# Side-chain choices in a nanobody against a bacterial SH3 domain-containing protein

The nanobody covers a patch of β-strands and neighbouring loops, where nonpolar side chains lie among charged ones. This surface belongs to the histone acetyltransferase Rv0428c-like SH3 domain-containing protein from Micrococcaceae, of which the sequence shown may be one domain.

Target sequence: MLNIDDLRPGDRVVLRYRLDQPAPTGHGETLTDALGEIVTVTETSVSVQTRREVVTVKRSRITHAKRVPPPPPRRARRPQQQ

Starting nanobody: QVQLVETGGGLVQPGGSLRLSCTASGYTDYWLASNWVRQAPGKGLEWLSGIDGFDGSIYYVDSVKGRFTISRDNAKNTLYLQMNSLQPDDTAVYFCARSLFPGHPGLMLYWGQGTQVTVSS

Numbering is sequential along each chain and follows no antibody scheme. All structures and outcomes are computed rather than measured, with each change judged by its effect on a predicted interface.

At the start, the binder's CDR3 lies over the strands, making contact through Leu100, Phe101, Pro102, His104 and Leu107. In CDR1, Tyr27, Tyr30 and Trp31 meet the target loop running from Val68 to Pro72. In CDR2, Phe54 touches target Pro69 and Asp52 forms a salt bridge with target Lys66. Each mutant is made from, and compared with, the best design so far, called the current lead.

1. L100F, in CDR3, is predicted to be highly advantageous. Like leucine, phenylalanine rests on target Val14, Asp33 and Leu35 and makes a backbone hydrogen bond to Lys66. The broader ring probably covers this strand surface more fully, even though binder Trp31 loses touch with target Leu35. The mutant becomes the current lead.

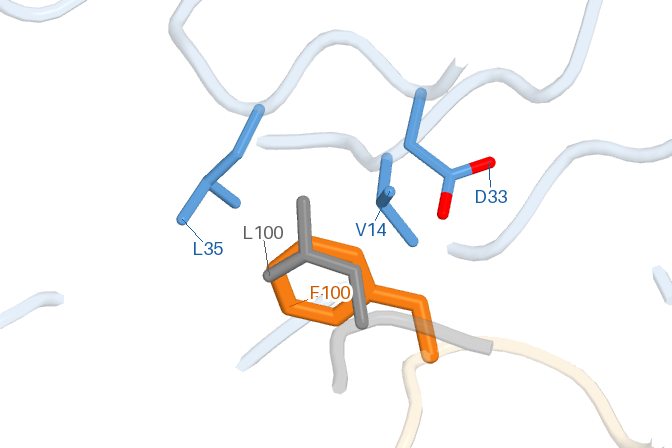
L100F beside target Val14, Asp33 and Leu35, with the old side chain in gray, the new one in orange and target residues in blue. Here and below, any dashes link polar atoms that lie close in one sampled model; only those that persist from model to model count as bonds in the text.

2. W31Y+F100L is predicted to be severely damaging. The pair replaces the tryptophan lying against target Val68 and Pro69 and restores leucine at binder position 100, and the nanobody can no longer be placed reliably. Losing Phe100 probably contributes, but the effect of Tyr31 cannot be separated. Neither change is kept.

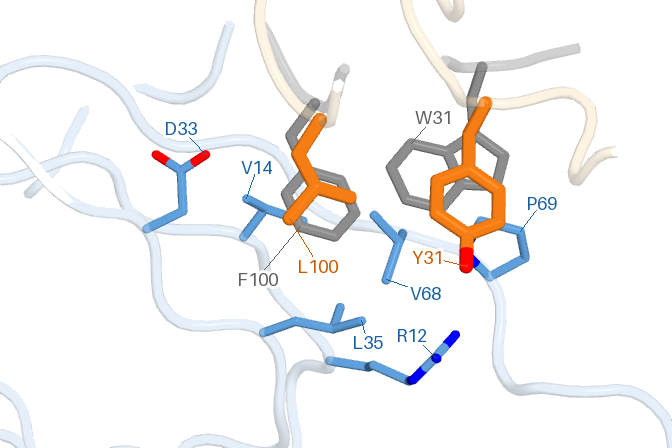
W31Y+F100L with target Arg12, Val14, Asp33, Leu35, Val68 and Pro69.

3. For F101Q, in CDR3, the predicted effect is severely damaging. In the current lead, Phe101 touches target Met1, Val14, Arg16, His64, Ala65 and Lys66. The mutant has no dependable modelled position, perhaps because a polar amide cannot replace the ring's nonpolar packing. Phe101 stays.

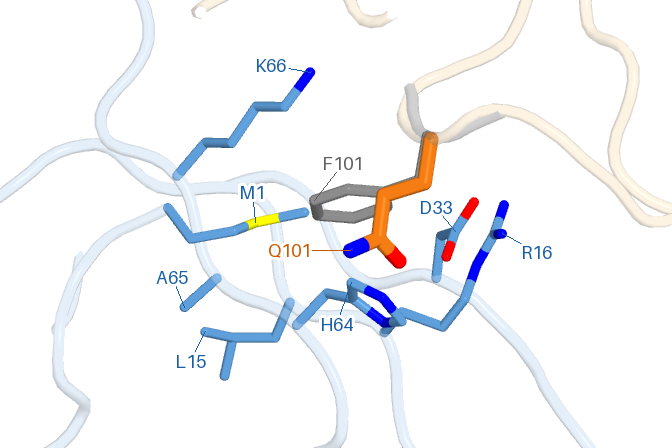
F101Q laid onto the current lead's pose, with target Met1, Leu15, Arg16, Asp33, His64, Ala65 and Lys66.

4. F101R is predicted to be highly damaging and is set aside. The binder's placement is again uncertain, so no contacts can be assigned to the arginine. A positive charge plausibly suits the ring's site poorly, since target Arg16 and Lys66 border it.

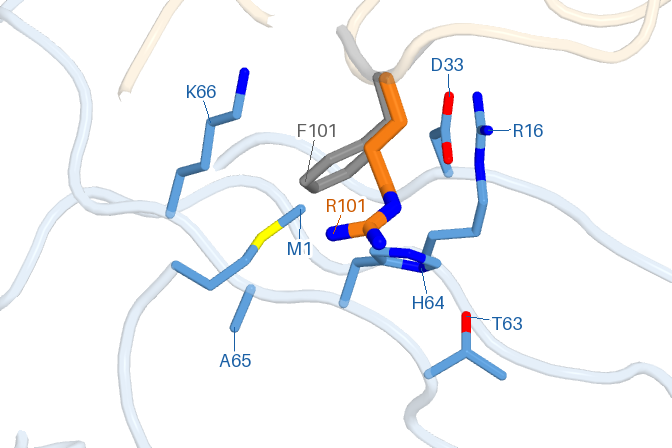
F101R superimposed on the current lead's pose, with target Met1, Arg16, Asp33, Thr63, His64, Ala65 and Lys66.

5. F54D, in CDR2, is predicted to be advantageous. In the current lead, Phe54 lies against target Lys66, and aspartate does the same, so the contacts alone do not explain the gain. A negative charge may be welcome near the lysine, although no salt bridge appears. Asp54 is carried forward.

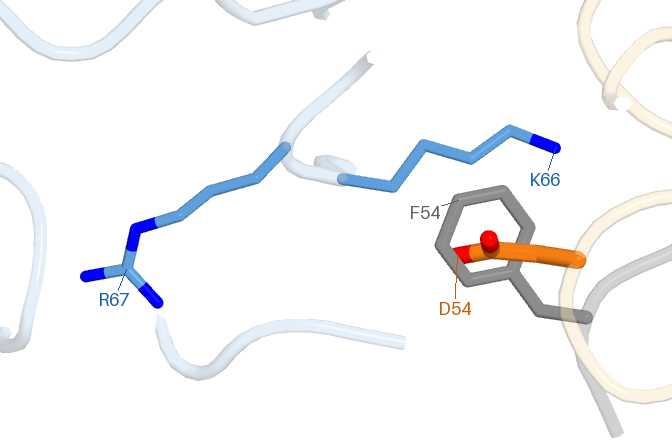
F54D beside target Lys66 and Arg67.

6. D52E+G106Y is advantageous in the prediction. The longer Glu52 keeps the salt bridge to target Lys66 and also reaches Met1. In CDR3, Tyr106 settles against target loop residues His27 and Glu29, which glycine only grazes. Binder Asp54 meanwhile loses its contact with target Lys66. Either change or both could account for the gain, and both enter the current lead.

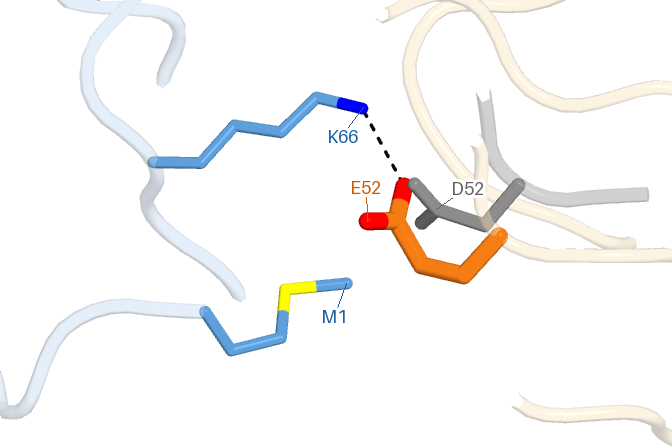
D52E beside target Met1 and Lys66.

7. L107Q, in CDR3, is predicted to be damaging. Leucine sits against target Leu31 and Thr32. Glutamine still touches Leu31 and forms a hydrogen bond to its backbone, but gives up Thr32. The new bond apparently fails to repay the lost packing and the cost of taking an amide out of water. Leu107 is retained.

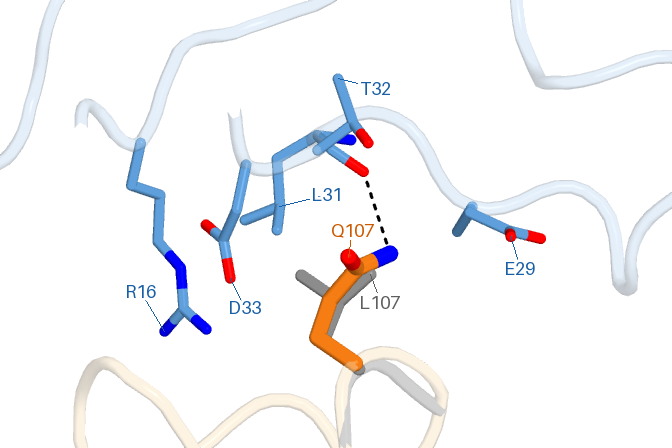
L107Q with target Arg16, Glu29, Leu31, Thr32 and Asp33.

8. F101H has a severely damaging predicted effect. Histidine preserves most of phenylalanine's contacts and adds hydrogen bonds to the target's Val14 backbone and to Arg16, but both it and binder Glu52 are out of contact with target Met1. A ring alone seems insufficient here, and histidine's polarity is a likely liability. The current lead stands.

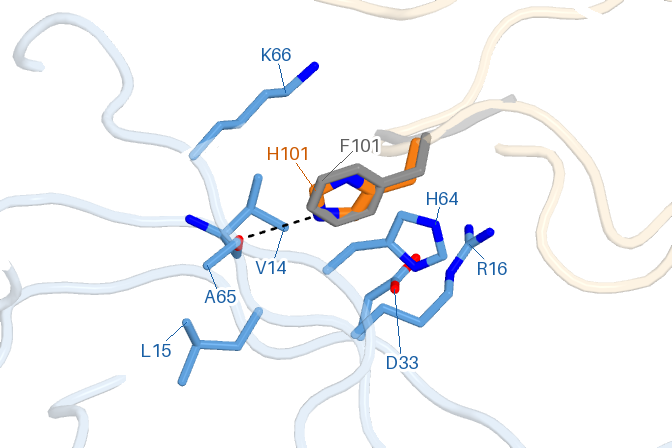
F101H among target Val14, Leu15, Arg16, Asp33, His64, Ala65 and Lys66.

9. F100R+L107F is predicted to be damaging. Arg100 gains a salt bridge to target Asp33 and still touches Val14, but leaves Leu35. Phe107 keeps target Leu31 while trading Thr32 for Arg16. Elsewhere, binder Glu52 parts from target Met1, and binder His104 from target Leu31. The loss cannot be assigned to either change alone, and both are dropped.

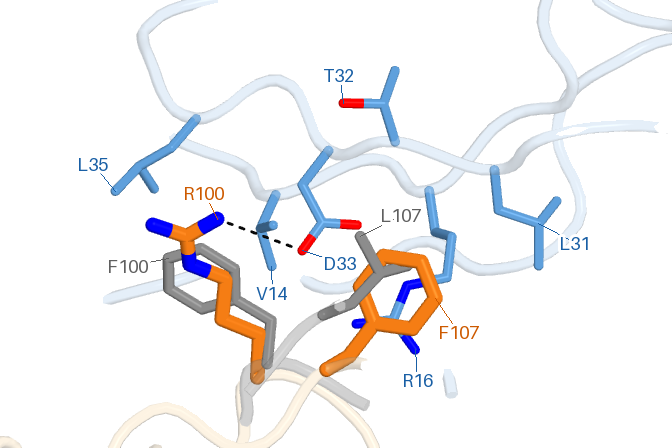
F100R+L107F with target Val14, Arg16, Leu31, Thr32, Asp33 and Leu35.

10. With W31L+A33Q, both in CDR1, the result is predicted to be highly damaging. The new leucine retains target Val68 and Pro69 and the backbone hydrogen bond to Lys66, but no longer packs against that lysine. Binder position 33 makes no lasting contact before or after. The nanobody shifts on the surface, and its Glu52 loses target Met1. Either change could be responsible, and neither is adopted.

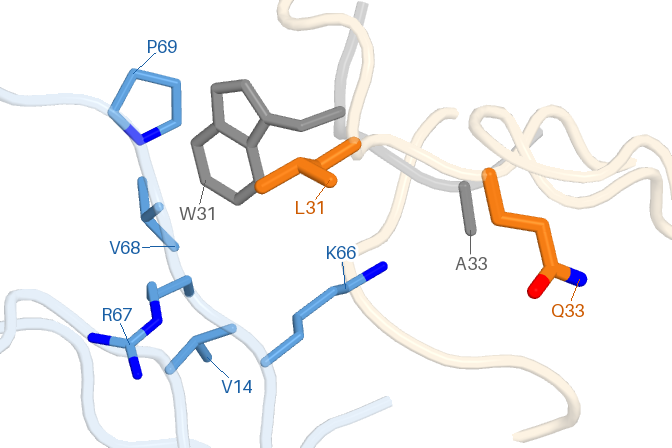
W31L+A33Q with target Val14, Lys66, Arg67, Val68 and Pro69.

11. G103Q+L107D, in CDR3, is predicted to be severely damaging. Gln103 lacks even glycine's slight contact with target Arg16, while Asp107 gives up leucine's packing and sits close to target Asp33. Binder His104 loses target Leu31, although binder Asp54 gains a hydrogen bond to the backbone of target Met1. Repulsion between Asp107 and target Asp33 is a plausible cause, but replacing a flexible glycine may also strain the loop. The pair is discarded.

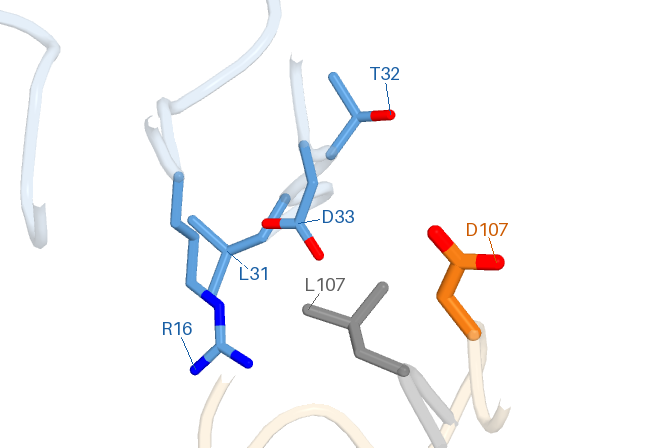
L107D with target Arg16, Leu31, Thr32 and Asp33.

12. Y27V, in CDR1, is predicted to be tolerated, with an essentially neutral effect. Tyrosine only brushes target Pro72, and valine makes no persistent contact, which suggests that this ring contributes little. With no clear gain, the current lead keeps Tyr27.

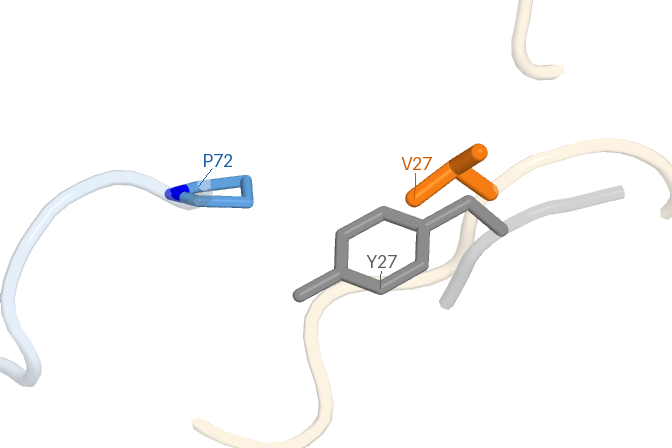
Y27V near target Pro72.

13. For P102Q+G103Y, in CDR3, the predicted outcome is damaging. Both original residues lightly touch target Arg16. In the mutant, binder Gln102 and Phe101 make backbone hydrogen bonds to that arginine, while Tyr103 finds no stable partner. Phe101 also gains target Leu15, and binder Asp54 regains target Lys66. These contacts do not explain the loss; the proline and glycine may help shape the loop, and both stay.

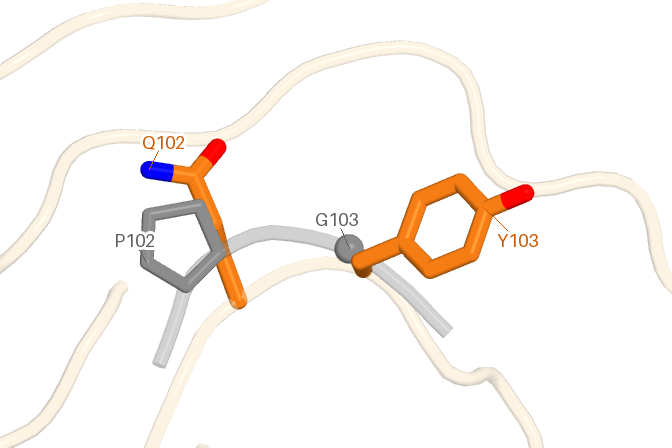
P102Q+G103Y, with no target residue close enough to be drawn.

14. L107H is predicted to be highly damaging. Histidine forms a hydrogen bond to the backbone of target Leu31 and leans on Glu29, abandoning leucine's packing against Leu31 and Thr32. Binder Glu52 also loses target Met1. As with glutamine, a polar bond seems a poor exchange for leucine's fit, and the change is not kept.

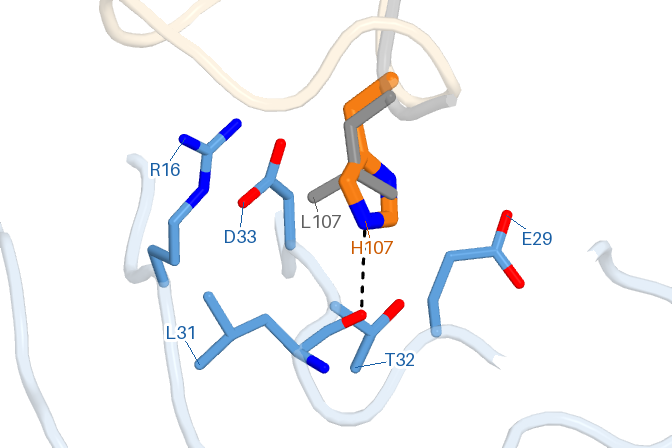
L107H with target Arg16, Glu29, Leu31, Thr32 and Asp33.

15. F100V is severely damaging in the prediction. Valine keeps target Val14 and the backbone hydrogen bond to Lys66 but no longer reaches Asp33 or Leu35. Binder Trp31 and Leu107 stop packing against target Lys66 and Leu31, respectively, and a new salt bridge from binder Asp54 to target Lys66 does not compensate. Valine is probably too small for the site, and Phe100 remains.

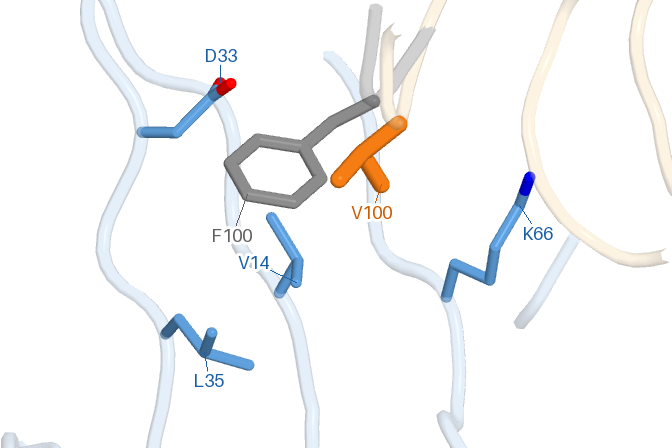
F100V beside target Val14, Asp33, Leu35 and Lys66.

16. W31I is predicted to be damaging. Isoleucine keeps tryptophan's contacts with target Lys66, Val68 and Pro69, including the backbone hydrogen bond, although binder Glu52 loses target Met1. The broad indole may cover the same partners more completely than a branched aliphatic side chain can. Trp31 is retained.

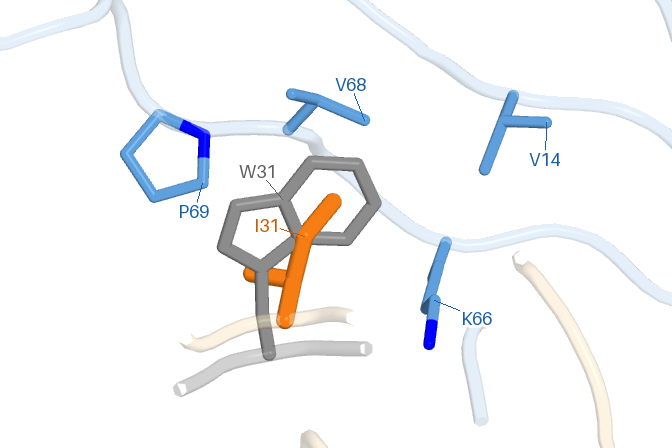
W31I with target Val14, Lys66, Val68 and Pro69.

17. F101V has a damaging predicted effect and is not adopted. Valine touches target Arg16 and His64 and makes a backbone hydrogen bond to Arg16, but loses Met1, Val14, Ala65 and Lys66. Binder Glu52 also leaves target Met1. The penalty is smaller than for histidine, which keeps more of the packing, suggesting that nonpolar character matters here as well as size.

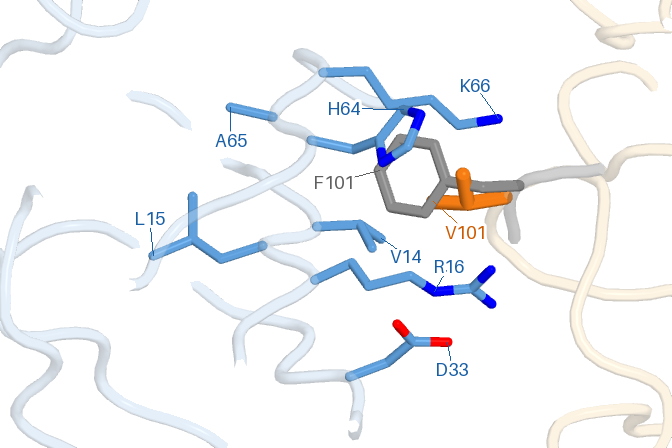
F101V among target Val14, Leu15, Arg16, Asp33, His64, Ala65 and Lys66.

The best design overall is mutant 6, which carries D52E+F54D+L100F+G106Y relative to the start. Its interface is modelled with confidence and is predicted to be far better than that of the starting nanobody.

Final sequence: QVQLVETGGGLVQPGGSLRLSCTASGYTDYWLASNWVRQAPGKGLEWLSGIEGDDGSIYYVDSVKGRFTISRDNAKNTLYLQMNSLQPDDTAVYFCARSFFPGHPYLMLYWGQGTQVTVSS

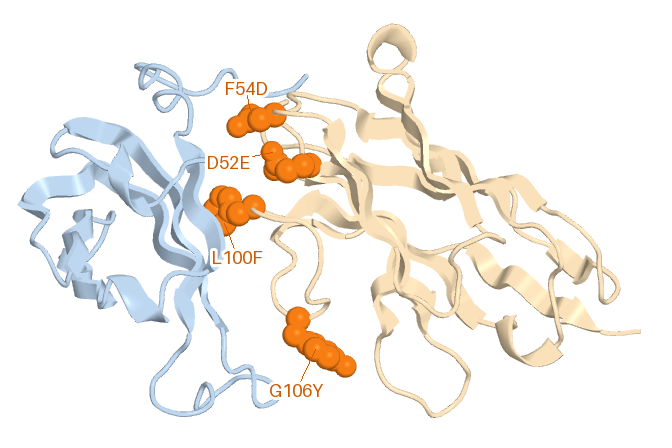
The final complex, with the target in pale blue, the binder in pale orange and the side chains that differ from the start as orange spheres.

Against this target, the predictions favor adjacent phenylalanines at binder positions 100 and 101, laid across the strands. Position 100 appears to need enough bulk to cover target Val14, Asp33 and Leu35, since leucine and valine both fare far worse. Position 101 favors a large nonpolar side chain, with glutamine, arginine and histidine especially costly. Supporting these, tryptophan is preferred at binder position 31, against target Lys66, Val68 and Pro69, and leucine at position 107, against target Leu31 and Thr32.

Around this core, the predictions favor acidic CDR2 residues near target Lys66 and a tyrosine at binder position 106 beside target His27 and Glu29, although Glu52 and Tyr106 are supported only as a pair. Binder position 27 can do without its ring. The models argue against shrinking the core aromatic residues or making position 101 or 107 polar, even for an added hydrogen bond. On the less certain evidence of paired changes, they also discourage placing a negative charge next to target Asp33 or replacing the binder's Pro102 and Gly103.